Target, killer suppression protein HigA from Verrucomicrobiaceae: MLVHFRNTKIEKEFSSEKELARAYGAEQGRILMRRVTELRAARCLAHLRLLPQLRAHELTGDRQGQISITVRHPHRLILLVAHEPEPHKADGGLDWEAVTEITIFEVVDYH

Starting antibody Fv: VH: EVQLVESGGGLVQPGGSLRLSCAASGFIDDYDQSHWVRQAPGKGLEWVASIQTDDGTASYADSVKGRFTISADTSKNTAYLQMNSLRAEDTAVYYCARLETFYLIYWGQGTLVTVSS VL: DIQMTQSPSSLSASVGDRVTITCRASQSSDTPLAWYQQKPGKAPKLLIYSYDNLQSGVPSRFSGSRSGTDFTLTISSLQPEDFATYYCQQLGIYSVTFGQGTKVEIK

The two are predicted to dock like this:
Amino acid sequence: MLVHFRNTKIEKEFSSEKELARAYGAEQGRILMRRVTELRAARCLAHLRLLPQLRAHELTGDRQGQISITVRHPHRLILLVAHEPEPHKADGGLDWEAVTEITIFEVVDYH
Amino acid sequence: EVQLVESGGGLVQPGGSLRLSCAASGFIDDYDQSHWVRQAPGKGLEWVASIQTDDGTASYADSVKGRFTISADTSKNTAYLQMNSLRAEDTAVYYCARLETFYLIYWGQGTLVTVSS
Amino acid sequence: DIQMTQSPSSLSASVGDRVTITCRASQSSDTPLAWYQQKPGKAPKLLIYSYDNLQSGVPSRFSGSRSGTDFTLTISSLQPEDFATYYCQQLGIYSVTFGQGTKVEIK
């Protein structure tokens, strides 16, 4: 998929394994680099289901419309759908097969 | 870099049992999958089994279902293949491999299993 | 389950020849496909990932392509070290499917 970044700070952090390690620590940084590689290798959001360990799913509530994937516990990597308009199925649900561009939004700890 | 070392291969009679081990070293992501792939002499690669190491979810090729059991010990970074009710057609070199991204990037050297009377 | 039919099963070629190996999926799948090289007595090695991307350290004479359910590995100018068996691979959920293999022999 085409991978965008939320802002210049996130883009710099994700620019190399060294910058990821500086921002998030060595272990989390290596995992985050691998997640970016996986996102780029996937042709669409639906392909993340081939990696069930990512636990890729849509969030609800205050994060409605955001996508969560697993990184080093207890953190998650948050993605936004980078299409205007967002692709939806006839039933109104997000069309994961039609999502080919995403934005890396943030790395968060869920308590 | 991940390094994988298989062990536990050998000669066994039909109907016998054998346990293979795959020890991983280097950087290990507990969310990665461990796979076993076998190759009979002069034949192609055959996928055998996989395990999702963090939750223990396992999958098997039809040719080994009910006879083989894959397991993992995350504290030892080791995957195991318990092979029961062995048959002559199970004779092969058994490779362990780890899935990274969408591909089997890291492979062990292989361990030979010979099922013969 | 997706079956991968690989052709040819073997071929002989001279150094410098252009070699083409084809892998066909039994049904349309949008999953990433890889190519592996295996030399005698060694474990397989990832050669090409995601249809046409070269793995690090792989010579530029190797290339991959996709057309629908047909996937192609090409060696533009065969070298003596390219004597090997080549496999295509697709990923399923918790599973992997290999083609039958293509043995490349150098005359």

The site spans helical residues from Arg30 to Gln53, loop residues including Arg43 and Arg55, and a strand at Thr70 to Arg72. Antibody residues are marked HC (heavy chain) or LC (light chain) and numbered sequentially along each chain; unmarked residues are the target's. Every structure and outcome here is computed, not measured.

Problem: HC Ile28, in CDR-H1, has no steady target contact. Is a binding penalty predicted for I28D?

Solution: Yes, a penalty. HC Asp28 forms a salt bridge with Arg30, but HC Phe27 loses Arg30 and Ile31, and HC Tyr31 loses Thr70. The lost packing seems to outweigh the new charge pair.

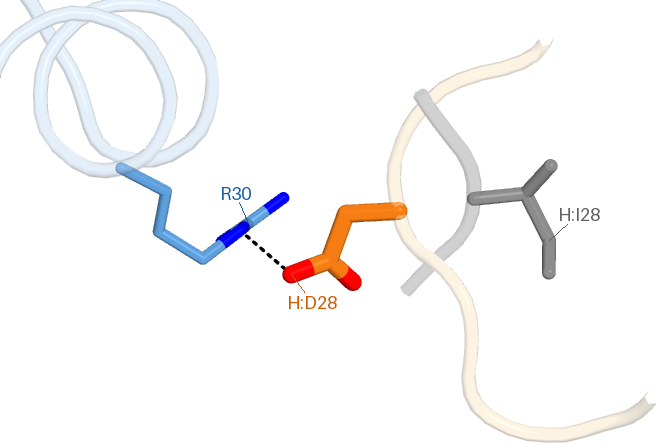
HC I28D beside Arg30, with the old side chain gray, the new one orange and target residues blue. Dashes in these pictures mark polar contacts in a single prediction; a bond that most other predictions lack is treated as absent in the text.

Problem: HC Thr101, in CDR-H3, rests against Thr37 and Glu38. Is T101I predicted to be better, worse or a tie?

Solution: A tie, so the starting design stays. Isoleucine touches the same residues, suggesting that the threonine hydroxyl matters little.

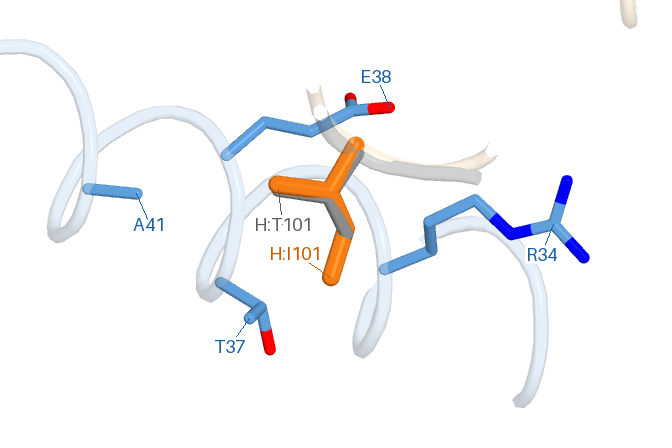
HC T101I with Arg34, Thr37, Glu38 and Ala41.

Problem: Is HC T101A, shortening that threonine against Thr37 and Glu38, expected to hurt binding?

Solution: No, it is predicted to help, and this variant becomes the current lead. Alanine touches only Glu38. HC Tyr31 trades Gln53 for Ile31, Val71 and Arg72, while HC Phe27 loses Ile31 and HC Asp29 loses its Arg35 salt bridge. A smaller side chain may let the loops settle differently.

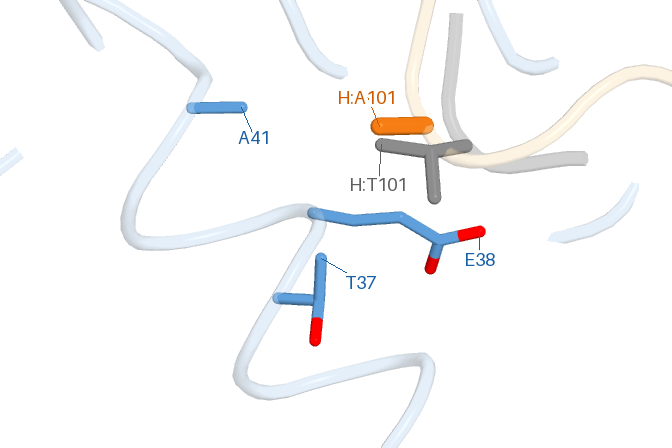
HC T101A with Thr37, Glu38 and Ala41.

Problem: HC Tyr31 contacts Ile31, Thr70, Val71 and Arg72 and hydrogen-bonds to the His73 backbone. True or false: Y31D would outperform the current lead.

Solution: False, it is predicted to underperform. Aspartate makes only a salt bridge with Arg35, apparently a poor exchange for the ring's broad contact.

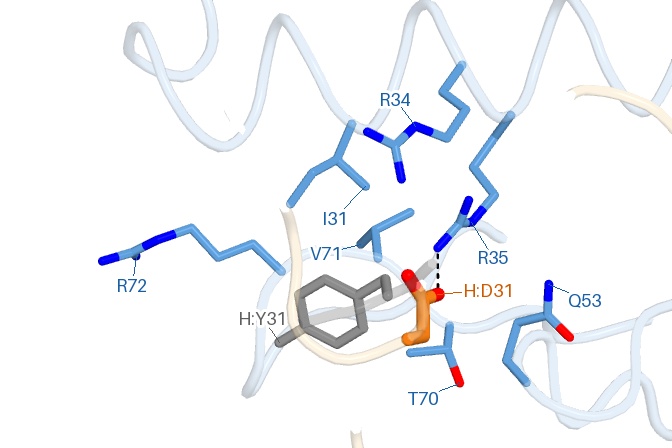
HC Y31D with Ile31, Arg34, Arg35, Gln53 and the Thr70 to Arg72 strand.

Problem: HC Phe27, in CDR-H1, leans on Arg30. Any predicted binding penalty from F27D?

Solution: Yes. Aspartate finds no steady partner, and HC Tyr31 loses Val71 and Arg72, although LC Leu91 gains Leu50. The phenyl ring may help position the loop.

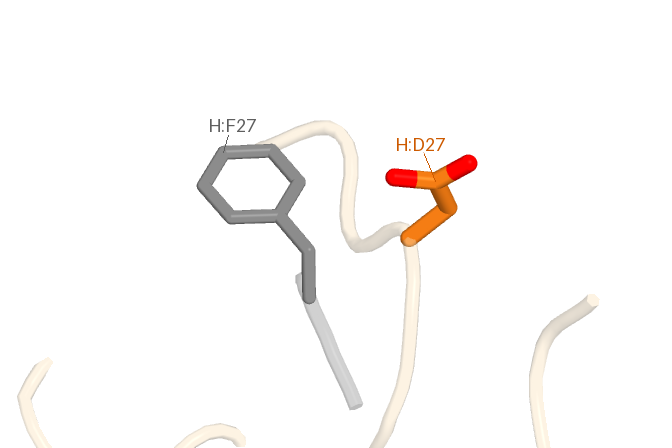
HC F27D, with the old binder laid onto the new pose and no target residue close enough to draw.

Problem: HC Gln33, in CDR-H1, touches and hydrogen-bonds to Gln53. Tag the prediction for Q33R: better, worse or tie.

Solution: Better, and it joins HC T101A in the current lead. Arginine only grazes Gln53, so the benefit is probably indirect. HC Phe27 gains Ile31 and Arg34, and HC Asp29 regains Arg35, though HC Tyr31 loses Ile31, Arg72 and its His73 bond.

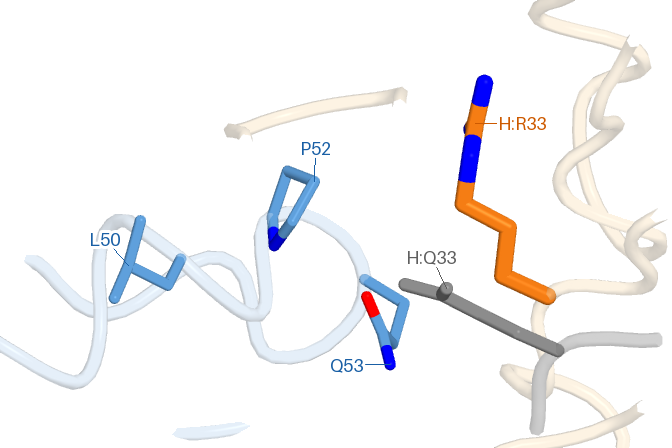
HC Q33R with Leu50, Pro52 and Gln53.

Problem: HC Phe102, in CDR-H3, nestles among Ala41, Ala42, His47, Leu50 and Leu51. Would F102H hurt predicted binding?

Solution: Yes, severely. The variant cannot be placed reliably on the target, so its contacts are unknown. A smaller, polar ring probably suits this largely hydrophobic pocket poorly.

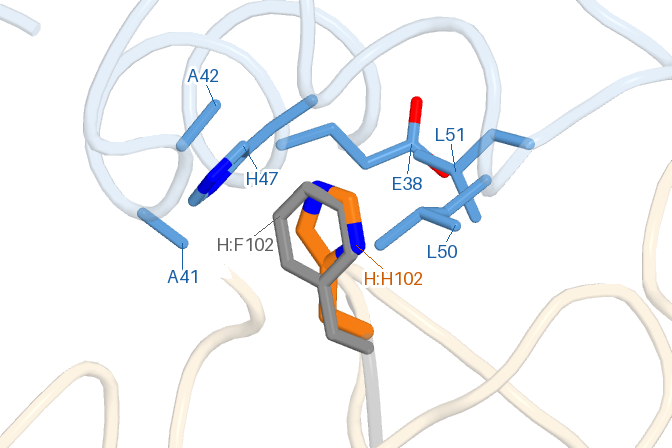
HC F102H with Glu38, Ala41, Ala42, His47, Leu50 and Leu51.

Problem: True or false: HC F102Y, adding a hydroxyl to the ring in that pocket, would outperform the current lead.

Solution: False, it is predicted to fall far behind. Tyrosine keeps the pocket contacts and hydrogen-bonds to the Glu38 backbone, so the contacts alone do not explain the drop. Burying a polar group may be costly, as with histidine.

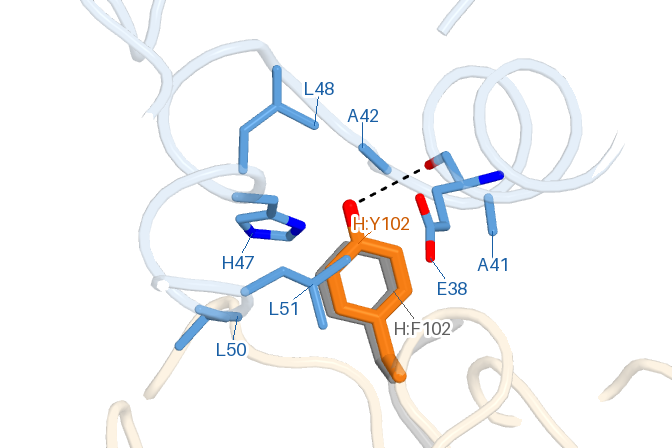
HC F102Y with Glu38, Ala41, Ala42, His47, Leu48, Leu50 and Leu51.

Problem: LC Asp30, in CDR-L1, forms a salt bridge with Arg43, and its backbone hydrogen-bonds to His47. Does D30N carry a predicted binding penalty?

Solution: It does. The backbone bond survives, but the salt bridge goes. A new hydrogen bond from LC Ser50 to Arg43 apparently cannot replace the charge.

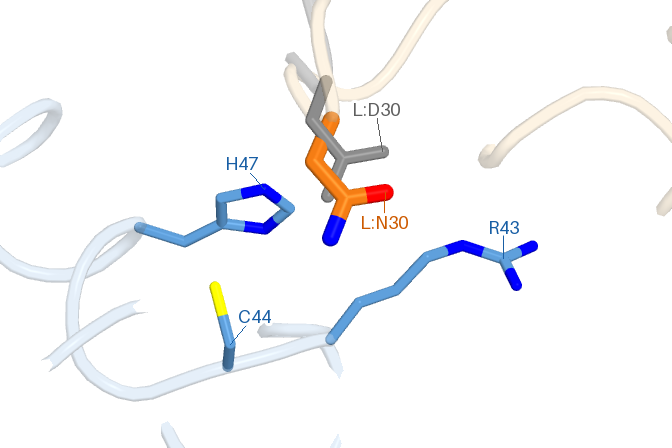
LC D30N with Arg43, Cys44 and His47.

Problem: HC Asp32, in CDR-H1, makes a salt bridge with Arg34. Is D32N predicted to be better, worse or tied?

Solution: Worse. Asparagine only brushes Arg34 and Gln53, though HC Tyr31 recovers its His73 bond. With the shape nearly unchanged, the missing charge is the likely cause.

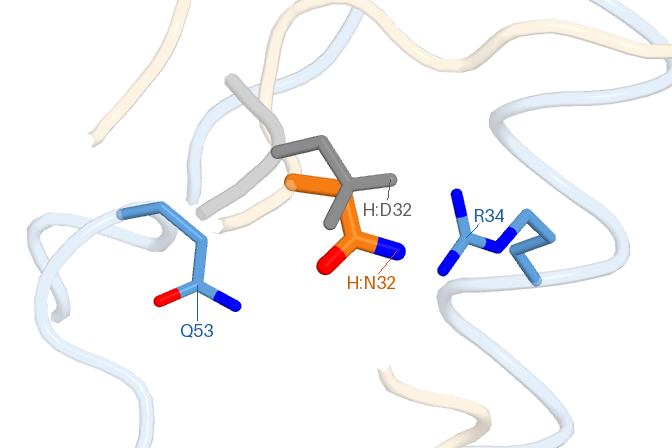
HC D32N with Arg34 and Gln53.

Problem: HC Arg33 makes only glancing contact with Gln53. Is R33Y expected to hurt binding?

Solution: Yes, predicted binding suffers greatly. Tyrosine lies against Pro52 and Gln53, but HC Gln52 loses its hydrogen bond to the Gln53 backbone. A rigid ring may crowd a spot that accommodates flexible glutamine or arginine.

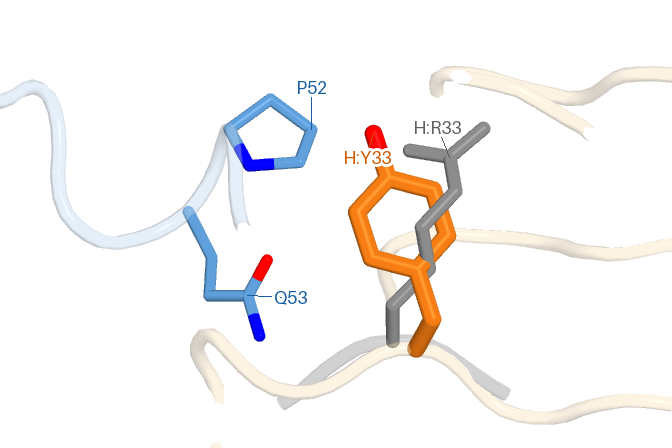
HC R33Y with Pro52 and Gln53.

Problem: HC Asp55, in CDR-H2, forms a salt bridge with Arg55. True or false: D55N would beat the current lead.

Solution: False, it is predicted to trail. Asparagine holds no steady contact, HC Asp54 also loses Arg55, and HC Gln52 loses its Gln53 backbone bond. One charge seems to steady several of this loop's contacts.

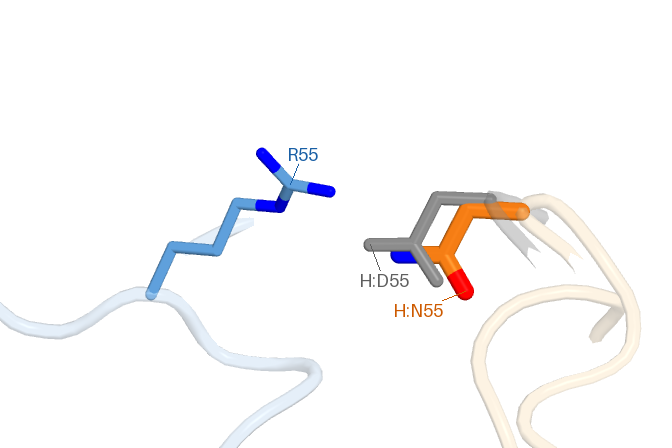
HC D55N with Arg55.

Problem: Is any binding penalty predicted when LC D30G removes the side chain that pairs with Arg43?

Solution: Yes, a penalty. Glycine keeps just the backbone bond to His47, again pointing to the value of the salt bridge.

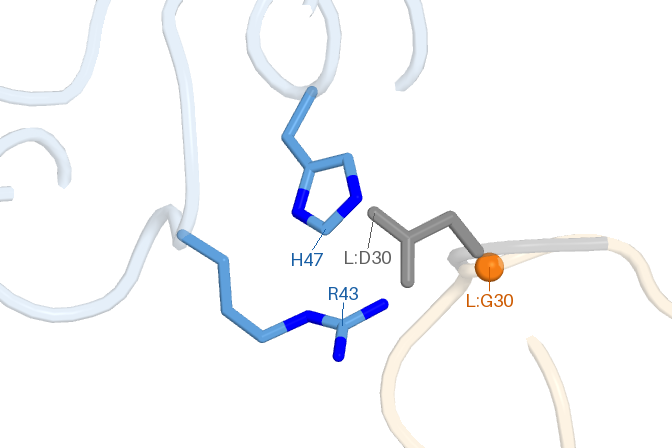
LC D30G with Arg43 and His47.

Problem: LC Ile93, in CDR-L3, sits against Pro52. Tag the prediction for I93R: better, worse or tie.

Solution: Better, and the substitution is carried into the current lead. Arginine keeps the Pro52 contact and adds a hydrogen bond to the Arg49 backbone. Its length probably lets it pack and still reach a polar partner.

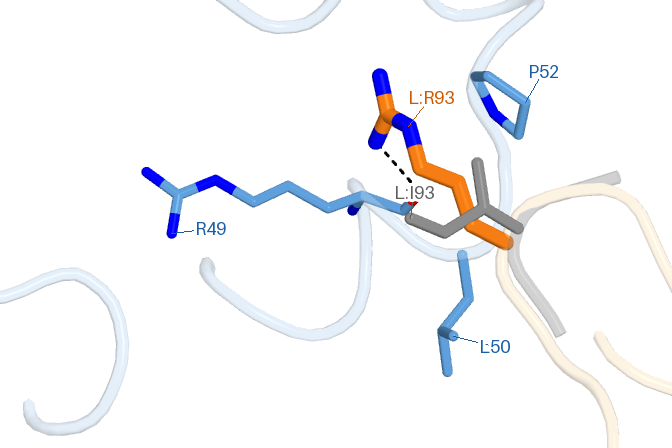
LC I93R with Arg49, Leu50 and Pro52.

Problem: HC Ile28 now just skims Ile31. Would I28L hurt predicted binding?

Solution: Yes, it suffers. Leucine has no steady contact, and both HC Phe27 and the HC Leu99 backbone lose Arg34. HC Tyr31 trades Gln53 for Ile31, Arg72 and His73. Since aspartate here also disturbed HC Phe27, isoleucine may be shaping the loop.

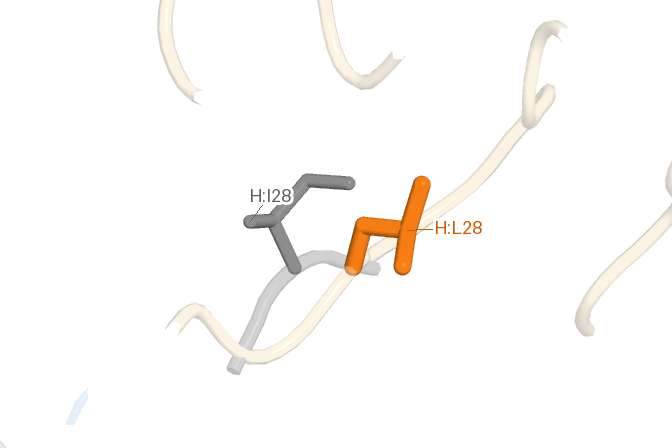
HC I28L, with no target residue close enough to draw.

Problem: LC Asp30 now pairs with Arg43 and bonds to His47 through both backbone and side chain. True or false: D30Q would outperform the current lead.

Solution: False, it is predicted to underperform. Glutamine keeps only the backbone bond; elsewhere, HC Ala101 gains Glu38 and HC Tyr31 loses Val71. A longer amide seems no substitute for the carboxylate.

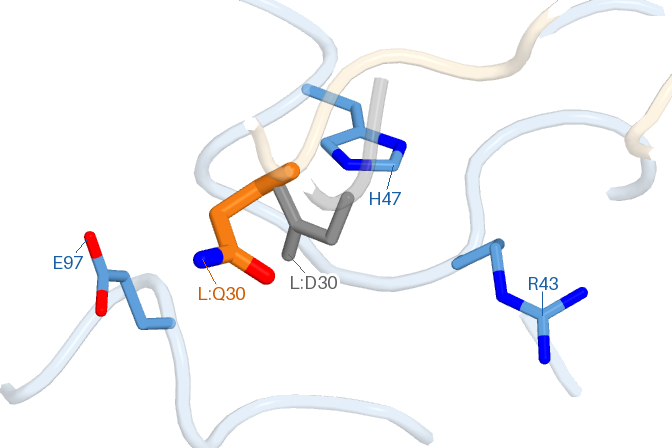
LC D30Q with Arg43, His47 and Glu97.

Problem: With LC Arg93 in place, and LC Asp30 engaging Arg43 and His47, is a binding penalty predicted for LC D30N?

Solution: Yes, once more. Only the backbone bond remains. HC Ala101 gains Glu38, while HC Asp29 loses Ile31 and HC Tyr31 loses Gln53. The lost charge is the likeliest common cause at this position.

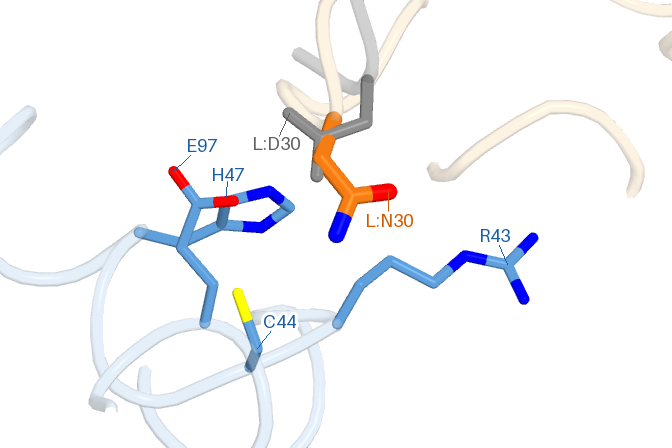
LC D30N with Arg43, Cys44, His47 and Glu97.

The best design combines HC Q33R/T101A with LC I93R. It is predicted to bind far better than the start, with a confidently modelled interface.

Final sequence: VH: EVQLVESGGGLVQPGGSLRLSCAASGFIDDYDRSHWVRQAPGKGLEWVASIQTDDGTASYADSVKGRFTISADTSKNTAYLQMNSLRAEDTAVYYCARLEAFYLIYWGQGTLVTVSS VL: DIQMTQSPSSLSASVGDRVTITCRASQSSDTPLAWYQQKPGKAPKLLIYSYDNLQSGVPSRFSGSRSGTDFTLTISSLQPEDFATYYCQQLGRYSVTFGQGTKVEIK

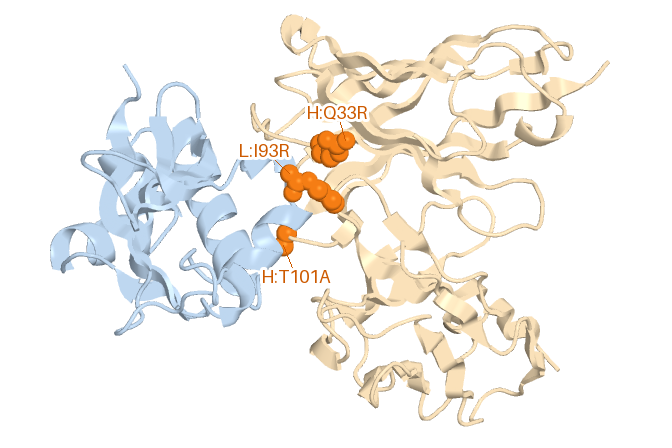
The final complex, target pale blue and binder pale orange, with side chains that differ from the start as orange spheres.

The predictions favor a binder that meets this target's arginines with well-placed acids: HC Asp32 at Arg34, HC Asp55 alongside HC Asp54 at Arg55, and LC Asp30 at Arg43. They favor phenylalanine at HC 102 for the hydrophobic pocket, a small alanine at HC 101, aromatic rings at HC 27 and 31, and isoleucine at HC 28. Arginine is preferred at LC 93, where it reaches the target backbone, and at HC 33, where its role seems indirect. They argue against polar rings in the pocket, tyrosine at HC 33, neutralizing the paired aspartates, and trading CDR-H1 packing for extra negative charge.